# Editing a minibinder against a bacterial DUF3850 protein

The target was a bacterial DUF3850 domain-containing protein, and the sequence used may represent just one of its domains.

Target sequence: MVHELKIWPEYFDAVEAGLKTFEIRQDDRGYKSGDVLTLREYDPTEQAYTGRALCRRVTYTSTFAQRAGYVVMALGNIDRSRVNVRTEQTIP

The binder was a helical miniprotein of 91 residues.

Starting design: SKELKQFAELLAQILVYLPGDPNSPRSKRLIKAAQNFEDNPKEAVEALKEYVKTMTKKEKKNYARYLEIDEDEVKDFFSNLVKQLEKLIKQ

Here is the predicted structure of the unmutated complex.
Amino acid sequence: MVHELKIWPEYFDAVEAGLKTFEIRQDDRGYKSGDVLTLREYDPTEQAYTGRALCRRVTYTSTFAQRAGYVVMALGNIDRSRVNVRTEQTIP
Amino acid sequence: SKELKQFAELLAQILVYLPGDPNSPRSKRLIKAAQNFEDNPKEAVEALKEYVKTMTKKEKKNYARYLEIDEDEVKDFFSNLVKQLEKLIKQ
Repeated sequence: MVHELKIWPEYFDAVEAGLKTFEIRQDDRGYKSGDVLTLREYDPTEQAYTGRALCRRVTYTSTFAQRAGYVVMALGNIDRSRVNVRTEQTIP
Repeated sequence: SKELKQFAELLAQILVYLPGDPNSPRSKRLIKAAQNFEDNPKEAVEALKEYVKTMTKKEKKNYARYLEIDEDEVKDFFSNLVKQLEKLIKQ
């Protein structure tokens, strides 16, 4: 599945640089490992999309925040279309 | 356990990158403590508690916006996650 999400410019920059490798969102869409996130840069000061976007693949999901109604997702590059090392990335 | 380490590291990452300052002394302590969770889980819990206790008003606004919760719910949201971690360590 593909999910479109807003992301603030400073976090967009961090994802683009590979520094922010996760997302946390309300678990309202059934996010799953293998899904794609389209992260659309949204400037909250201008209340507008900037026109930049990134795609990332969900490499695993963590359910520890599930009791609070949240899911945390590890992000990987979209060009990893082959069988991923998701098992190695989730718990060693 | 592996799951507890992953939980601690996840909380630390969420706190420092959602409107935090990852280069601050607060953030560096938290990240280091979470990375060393298996050797010192008590220090990881204490670093998490201190980070949540010392959240600024600006940080709470940014967390609230990102999580889509009320600003006055932010400390409870994170405190409950830290308490869950602490309870699991004591088992």

The site covered target strands carrying F22, I24, Y60, Y70 and V72, along with nearby loops and helices bearing W8, Y11, K20 and F64. At the start, binder helix 1 lay across the target's F22, Y60, F64 and V72. Helix 4 reached the target's W8, Y11, E23 and Y70, and helix 5 met its A65, A68 and Y70.

All structures and outcomes here were computed, with each predicted complex judged at its interface, and none was measured. Each round edited the best design so far and was compared with it.

## Round 1: L10G, L18F, Q84E

With L10G, L18F and Q84E, the modelled interface improved. In the loop after helix 1, binder L18 had only grazed the target. F18 rested against target Y11 and I24 and hydrogen-bonded to Y11 through its backbone. In helix 5, binder E84 formed a salt bridge with target R67.

Glycine at binder position 10, in helix 1, gave up leucine's contact with target V72, while binder Q13 gained hydrogen bonds to target T21. Removing bulk may have let the helix settle differently, but no edit could be credited alone. All three were carried forward.

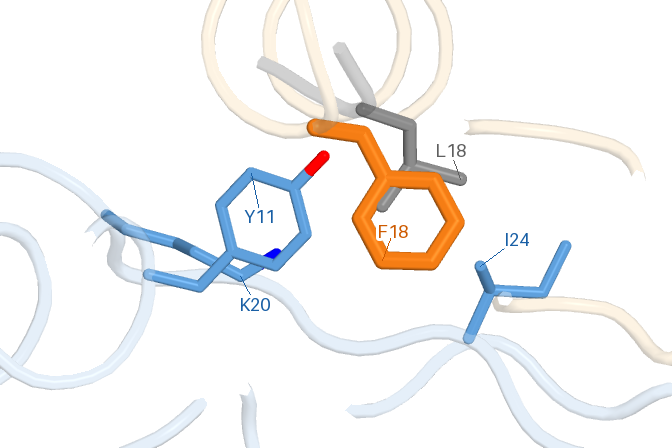
Binder edit L18F beside target Y11, K20 and I24, with the old side chain in gray, the new one in orange and target residues in blue. Each close-up shows one of several predicted models, with close polar atoms joined by dashes; the text counts only contacts that most of the models share.

## Round 2: G10L, F18G, Y51F

G10L, F18G and Y51F made the modelled interface deteriorate sharply. The binder could no longer be placed reliably. F18G removed the ring that had covered target Y11 and I24, a plausible cost. G10L restored the starting leucine, and binder Y51, in helix 3, had made no consistent target contact. The edits were dropped.

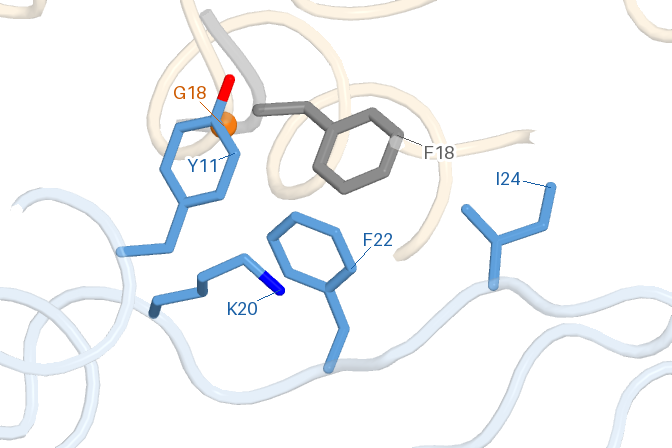
Binder edit F18G with target Y11, K20, F22 and I24.

## Round 3: Y66T, F77R

After Y66T and F77R, the modelled interface deteriorated severely, leaving the binding mode uncertain. Binder Y66, in helix 4, had lain against target W8 and Y11 and hydrogen-bonded to E23 and R25, a reach threonine cannot match. Binder F77, in helix 5, had covered target I24, A68 and Y70, a largely nonpolar patch probably ill suited to arginine's charge. Neither edit was kept.

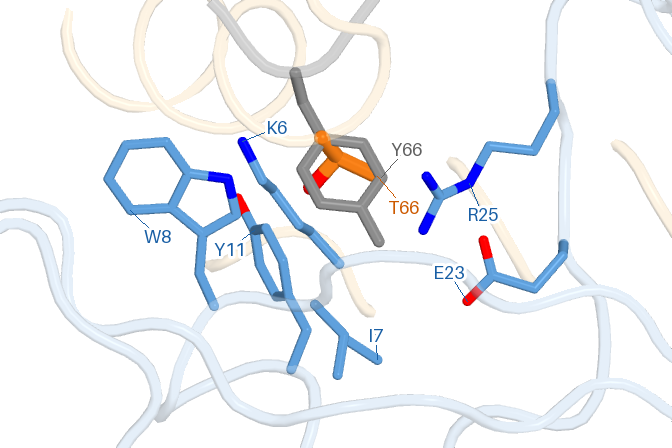
Binder edit Y66T with target K6, I7, W8, Y11, E23 and R25.

## Round 4: F18N, E68D

The pair F18N and E68D caused a large deterioration of the modelled interface. No dependable placement emerged. Asparagine replaced the binder ring that had met target Y11 and I24, while aspartate shortened a binder loop residue that had only brushed target Q26. Their effects could not be separated, and the pair was discarded.

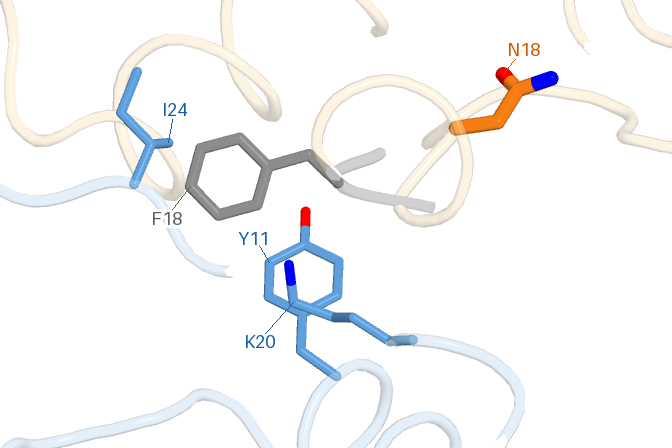
Binder edit F18N, overlaid on the earlier design's pose, with target Y11, K20 and I24.

## Round 5: Q13H, R65Y

With Q13H and R65Y, the modelled interface deteriorated, and the binder's position became uncertain. Binder Q13, in helix 1, had hydrogen-bonded to the side chain and backbone of target T21, and a rigid histidine ring may not have reproduced that geometry. Tyrosine also replaced binder R65, in helix 4, which had lain along target W8. The round 1 design remained the best so far.

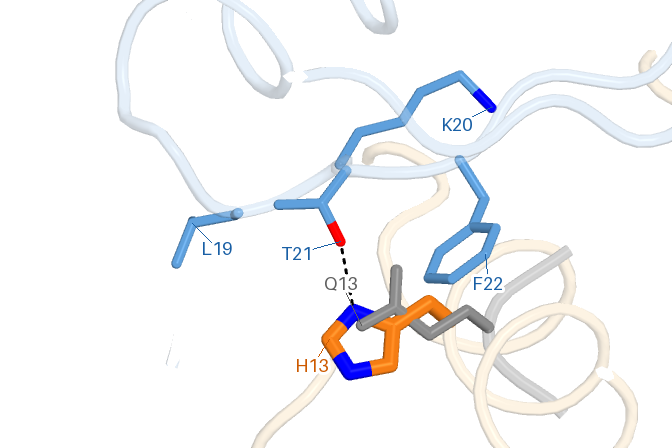
Binder edit Q13H with target L19, K20, T21 and F22.

## Round 6: Q6S, L67F

Q6S and L67F led the modelled interface to deteriorate. The complex had no trustworthy arrangement. Serine was perhaps too short to replace binder Q6, in helix 1, against target Y60. Binder L67, in helix 4, had nestled against target Y70 and bonded to it through its backbone, a fit that a wider ring may have disturbed. Both edits were set aside.

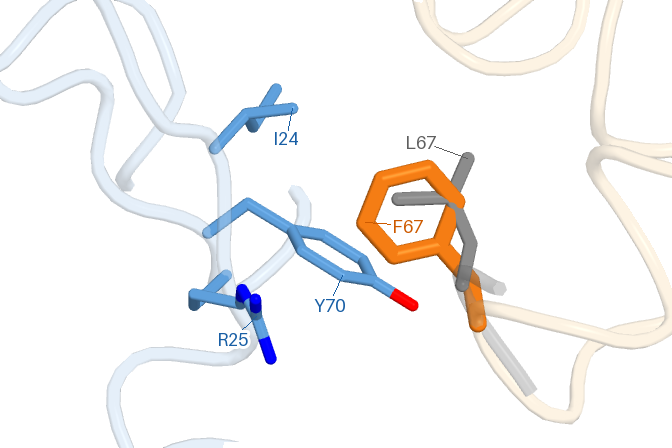
Binder edit L67F with target I24, R25 and Y70.

## Round 7: Q13N, Y17W, F18N, K90N

When Q13N, Y17W, F18N and K90N were combined, the modelled interface improved. Binder Q13 had hydrogen-bonded to target T21, whereas the shorter N13 bonded to the backbone of target L19, T21 and F22. An amide can both donate and accept hydrogen bonds, which suits exposed backbone. At the end of helix 1, binder W17 kept tyrosine's contacts with target L19 and K20, and its larger ring also reached A14.

Binder N18 lost target I24 but retained the backbone bond to Y11. Asparagine was therefore tolerated here, so round 4 probably reflected E68D or the different neighbors. Binder position 90, in helix 5, made no steady contact before or after. All four edits were carried forward.

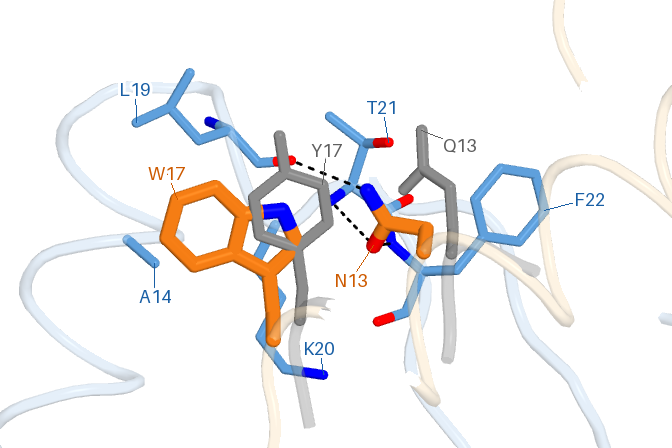
Binder edits Q13N and Y17W with target A14, L19, K20, T21 and F22.

## Round 8: E3W, E68T

Under E3W and E68T, the modelled interface deteriorated greatly. Near the start of helix 1, binder E3 had touched target Y60, and W3 spread onto S62 and F64 as well. However, the binder shifted: its Q6 left target Y60 for T21, and its N13 lost the bond to T21's backbone. Binder T68 made only glancing contacts. The bulky tryptophan may have gained local contact at the expense of the helix's alignment. The edits were not retained.

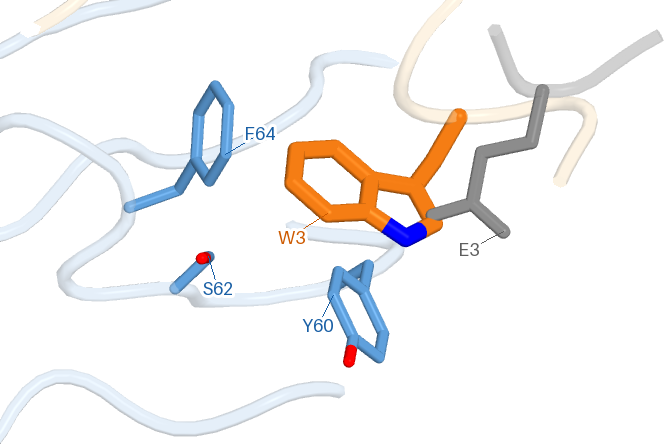
Binder edit E3W, with the old binder overlaid on the new pose, beside target Y60, S62 and F64.

## Round 9: Y66F, L67A, F77I, L88P

A steep deterioration of the modelled interface followed Y66F, L67A, F77I and L88P. The binder had no reliable placement. Y66F removed the hydroxyl available for bonding to target E23 and R25, while L67A and F77I trimmed the side chains covering target I24 and Y70. L88P put proline into helix 5, beside target F64, and could have distorted it. Any of these might have contributed, and none was kept.

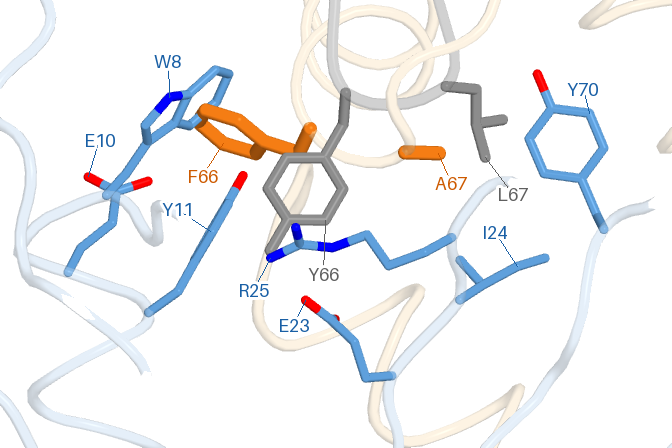
Binder edits Y66F and L67A, overlaid on the earlier design's pose, with target W8, E10, Y11, E23, I24, R25 and Y70.

## Round 10: P19G, L88G

P19G and L88G improved the modelled interface. Binder L88 had touched target F64, and glycine gave that up. In the loop after helix 1, binder G19 just grazed target Y11, where proline had made no steady contact. Elsewhere, binder W17 gained a hydrogen bond to the backbone of target L19 and binder E9 reached target F22, while binder N18 lost its bond to target Y11.

Contacts at the edited positions did not explain the gain, though a more flexible loop may have helped helix 1 settle. Both glycines were carried forward.

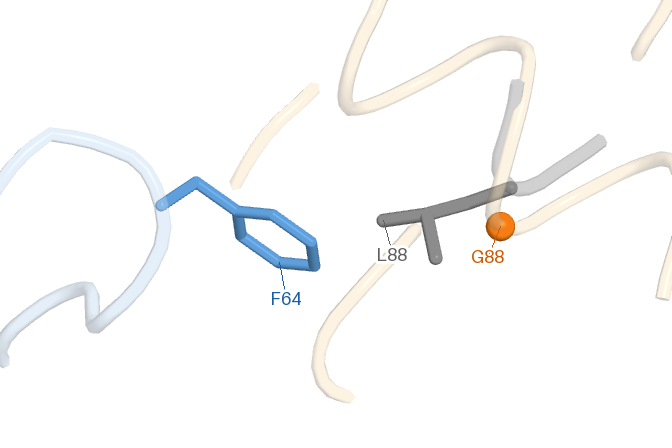
Binder edit L88G with target F64.

## Round 11: N13S, I14S, L67Y

With N13S, I14S and L67Y, the modelled interface deteriorated drastically, and no convincing complex was predicted. Serine lacked the amide with which binder N13 had engaged the target backbone. It also lacked the nonpolar bulk of binder I14, in helix 1, which had sat among target F22, E23, I24 and V72. L67Y again placed a ring beside target Y70. The round 10 design stayed the best so far.

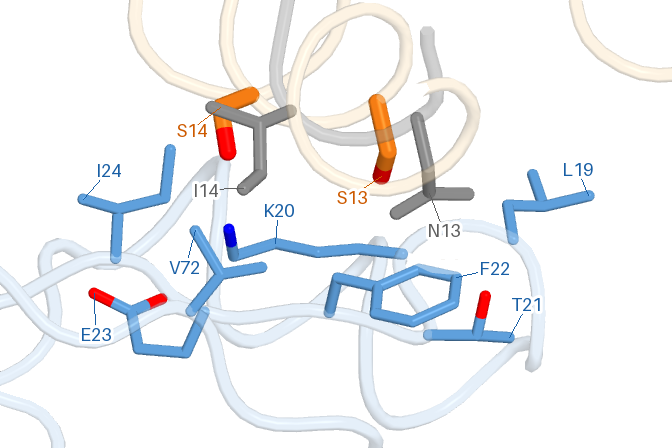
Binder edits N13S and I14S with target L19, K20, T21, F22, E23, I24 and V72.

## Round 12: F7L, N18D

The modelled interface deteriorated with F7L and N18D. Binder F7, in helix 1, had spanned target S62, F64 and V72, but leucine reached only F64. Binder D18 turned asparagine's hydrogen bond with target K20 into a salt bridge and regained the backbone bond to Y11, yet it sat near the negative target E23. Charge repulsion, reduced coverage or both may have outweighed these gains. The edits were dropped.

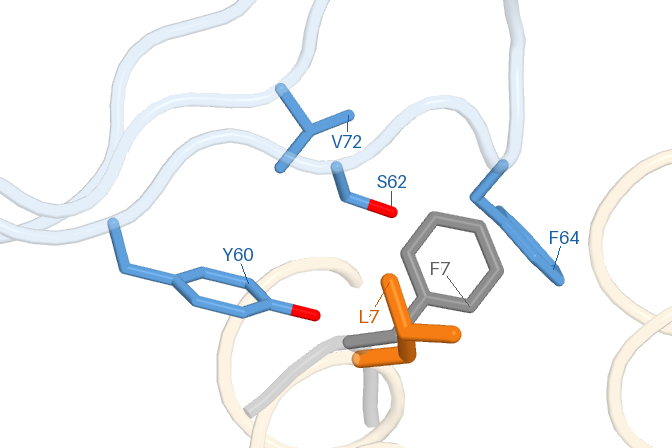
Binder edit F7L with target Y60, S62, F64 and V72.

## Round 13: E3Q, F7Y, L67F, E68A

Together, E3Q, F7Y, L67F and E68A made the modelled interface deteriorate badly. The binder's placement was unresolved. F7Y added a hydroxyl to the ring beside target F64 and V72, where it may have lacked a partner, and L67F repeated a change from round 6. E3Q and E68A removed negative charges near target Y60 and Q26, respectively. No single cause stood out, and all four were discarded.

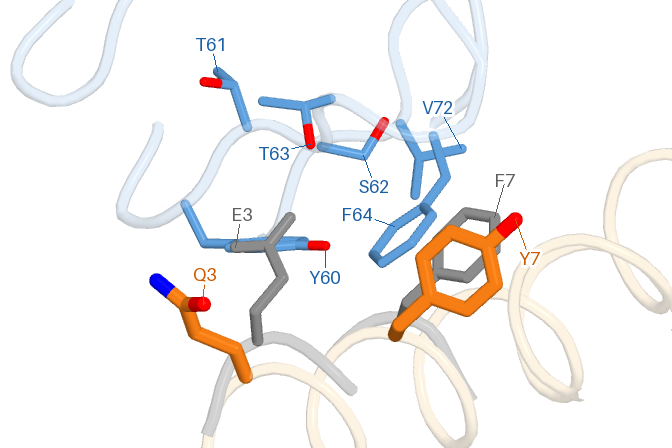
Binder edits F7Y and E3Q, overlaid on the earlier design's pose, with target Y60, T61, S62, T63, F64 and V72.

## Round 14: Q6E, Y66E, I69L

Following Q6E, Y66E and I69L, the modelled interface deteriorated. Binder E66 formed a salt bridge with target R25 and a hydrogen bond to W8, but it lost tyrosine's packing against target Y11 and I24 and brought negative charge near E23. This seemed the likeliest cost, since binder E6 still met target Y60 and binder loop residue 69 still only skimmed target Y70. None was carried forward.

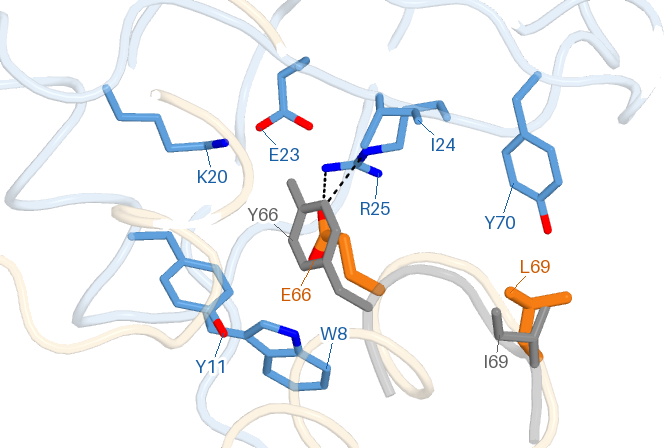
Binder edits Y66E and I69L with target W8, Y11, K20, E23, I24, R25 and Y70.

## Round 15: G10V, R65L

G10V and R65L produced a large deterioration in the modelled interface. Binder V10 pressed against target F22 and F64, whereas glycine had only skimmed F22 and V72. Binder L65 still touched target W8, as arginine had. Meanwhile, binder E3 and L4 lost target F64, and E3 also lost Y60. Valine may have wedged the start of helix 1 away from the target, consistent with rounds 1 and 2, although position 10 was never changed alone. Both edits were dropped.

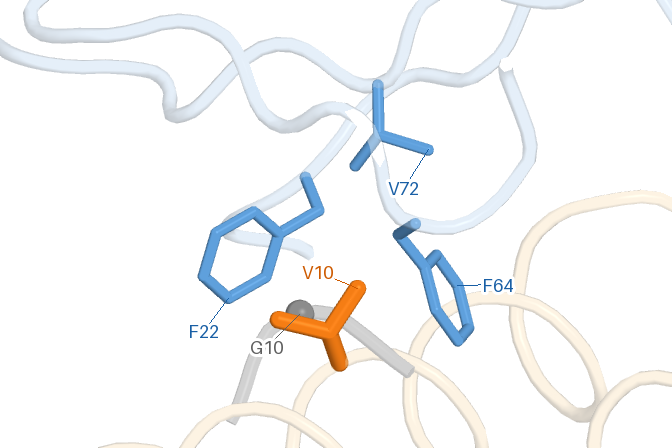
Binder edit G10V with target F22, F64 and V72.

## Round 16: E3H, E9L

With E3H and E9L, the modelled interface improved. Binder H3 stayed against target Y60 and added a hydrogen bond to it through its own backbone, though it lost glutamate's contact with F64. Binder L9, also in helix 1, met target F22 as E9 had, now with a nonpolar side chain that probably suited the ring better. Their shares of the gain were not separable, and both were kept.

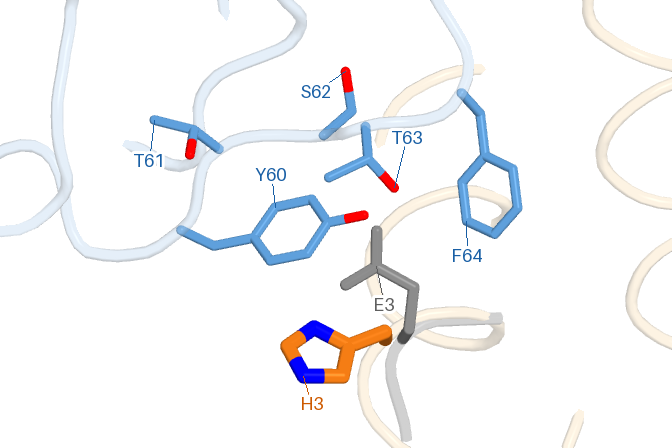
Binder edit E3H with target Y60, T61, S62, T63 and F64.

## The best design overall

Round 16 gave the best design, with a confidently predicted interface that was greatly improved over the start. It carried E3H, E9L, L10G, Q13N, Y17W, L18N, P19G, Q84E, L88G and K90N.

Final design: SKHLKQFALGLANILVWNGGDPNSPRSKRLIKAAQNFEDNPKEAVEALKEYVKTMTKKEKKNYARYLEIDEDEVKDFFSNLVKELEKGINQ

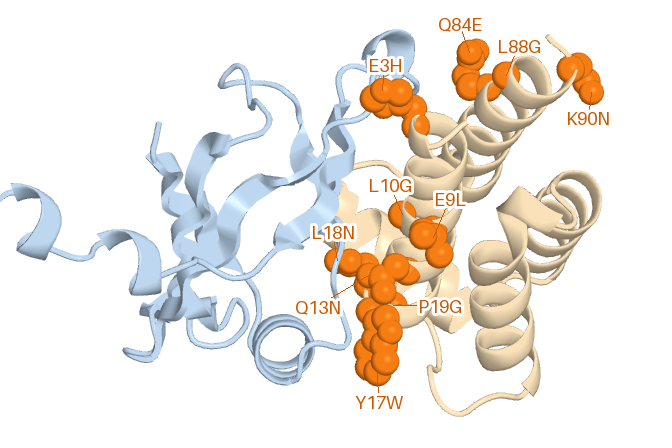
The whole final complex, with the target in pale blue, the binder in pale orange and side chains that differ from the start as orange spheres.

## What this target wants from a binder

Every round combined edits, so these preferences remain inferences. Along binder helix 1, the predictions favored nonpolar side chains over the target's F22, I24, F64 and V72: phenylalanine at 7, leucine at 9 and isoleucine at 14, with glycine leaving room at 10. They also favored histidine at 3 and glutamine at 6 against target Y60, asparagine at 13 to bond with the backbone of target L19, T21 and F22, and tryptophan at 17 over target A14, L19 and K20.

In helices 4 and 5, the predictions favored keeping binder R65 along target W8, and binder Y66 as both a ring against target Y11 and a hydrogen-bonding partner for E23 and R25. Binder L67 and F77 supplied the nonpolar cover for target I24 and Y70.

The predictions argued for avoiding tryptophan at binder position 3, bulk at 10, aromatic rings at 67, and smaller or more polar replacements at 7, 14 and 77. Acidic residues at binder positions 18 and 66 also appeared in poorer designs, gaining salt bridges but landing beside target E23.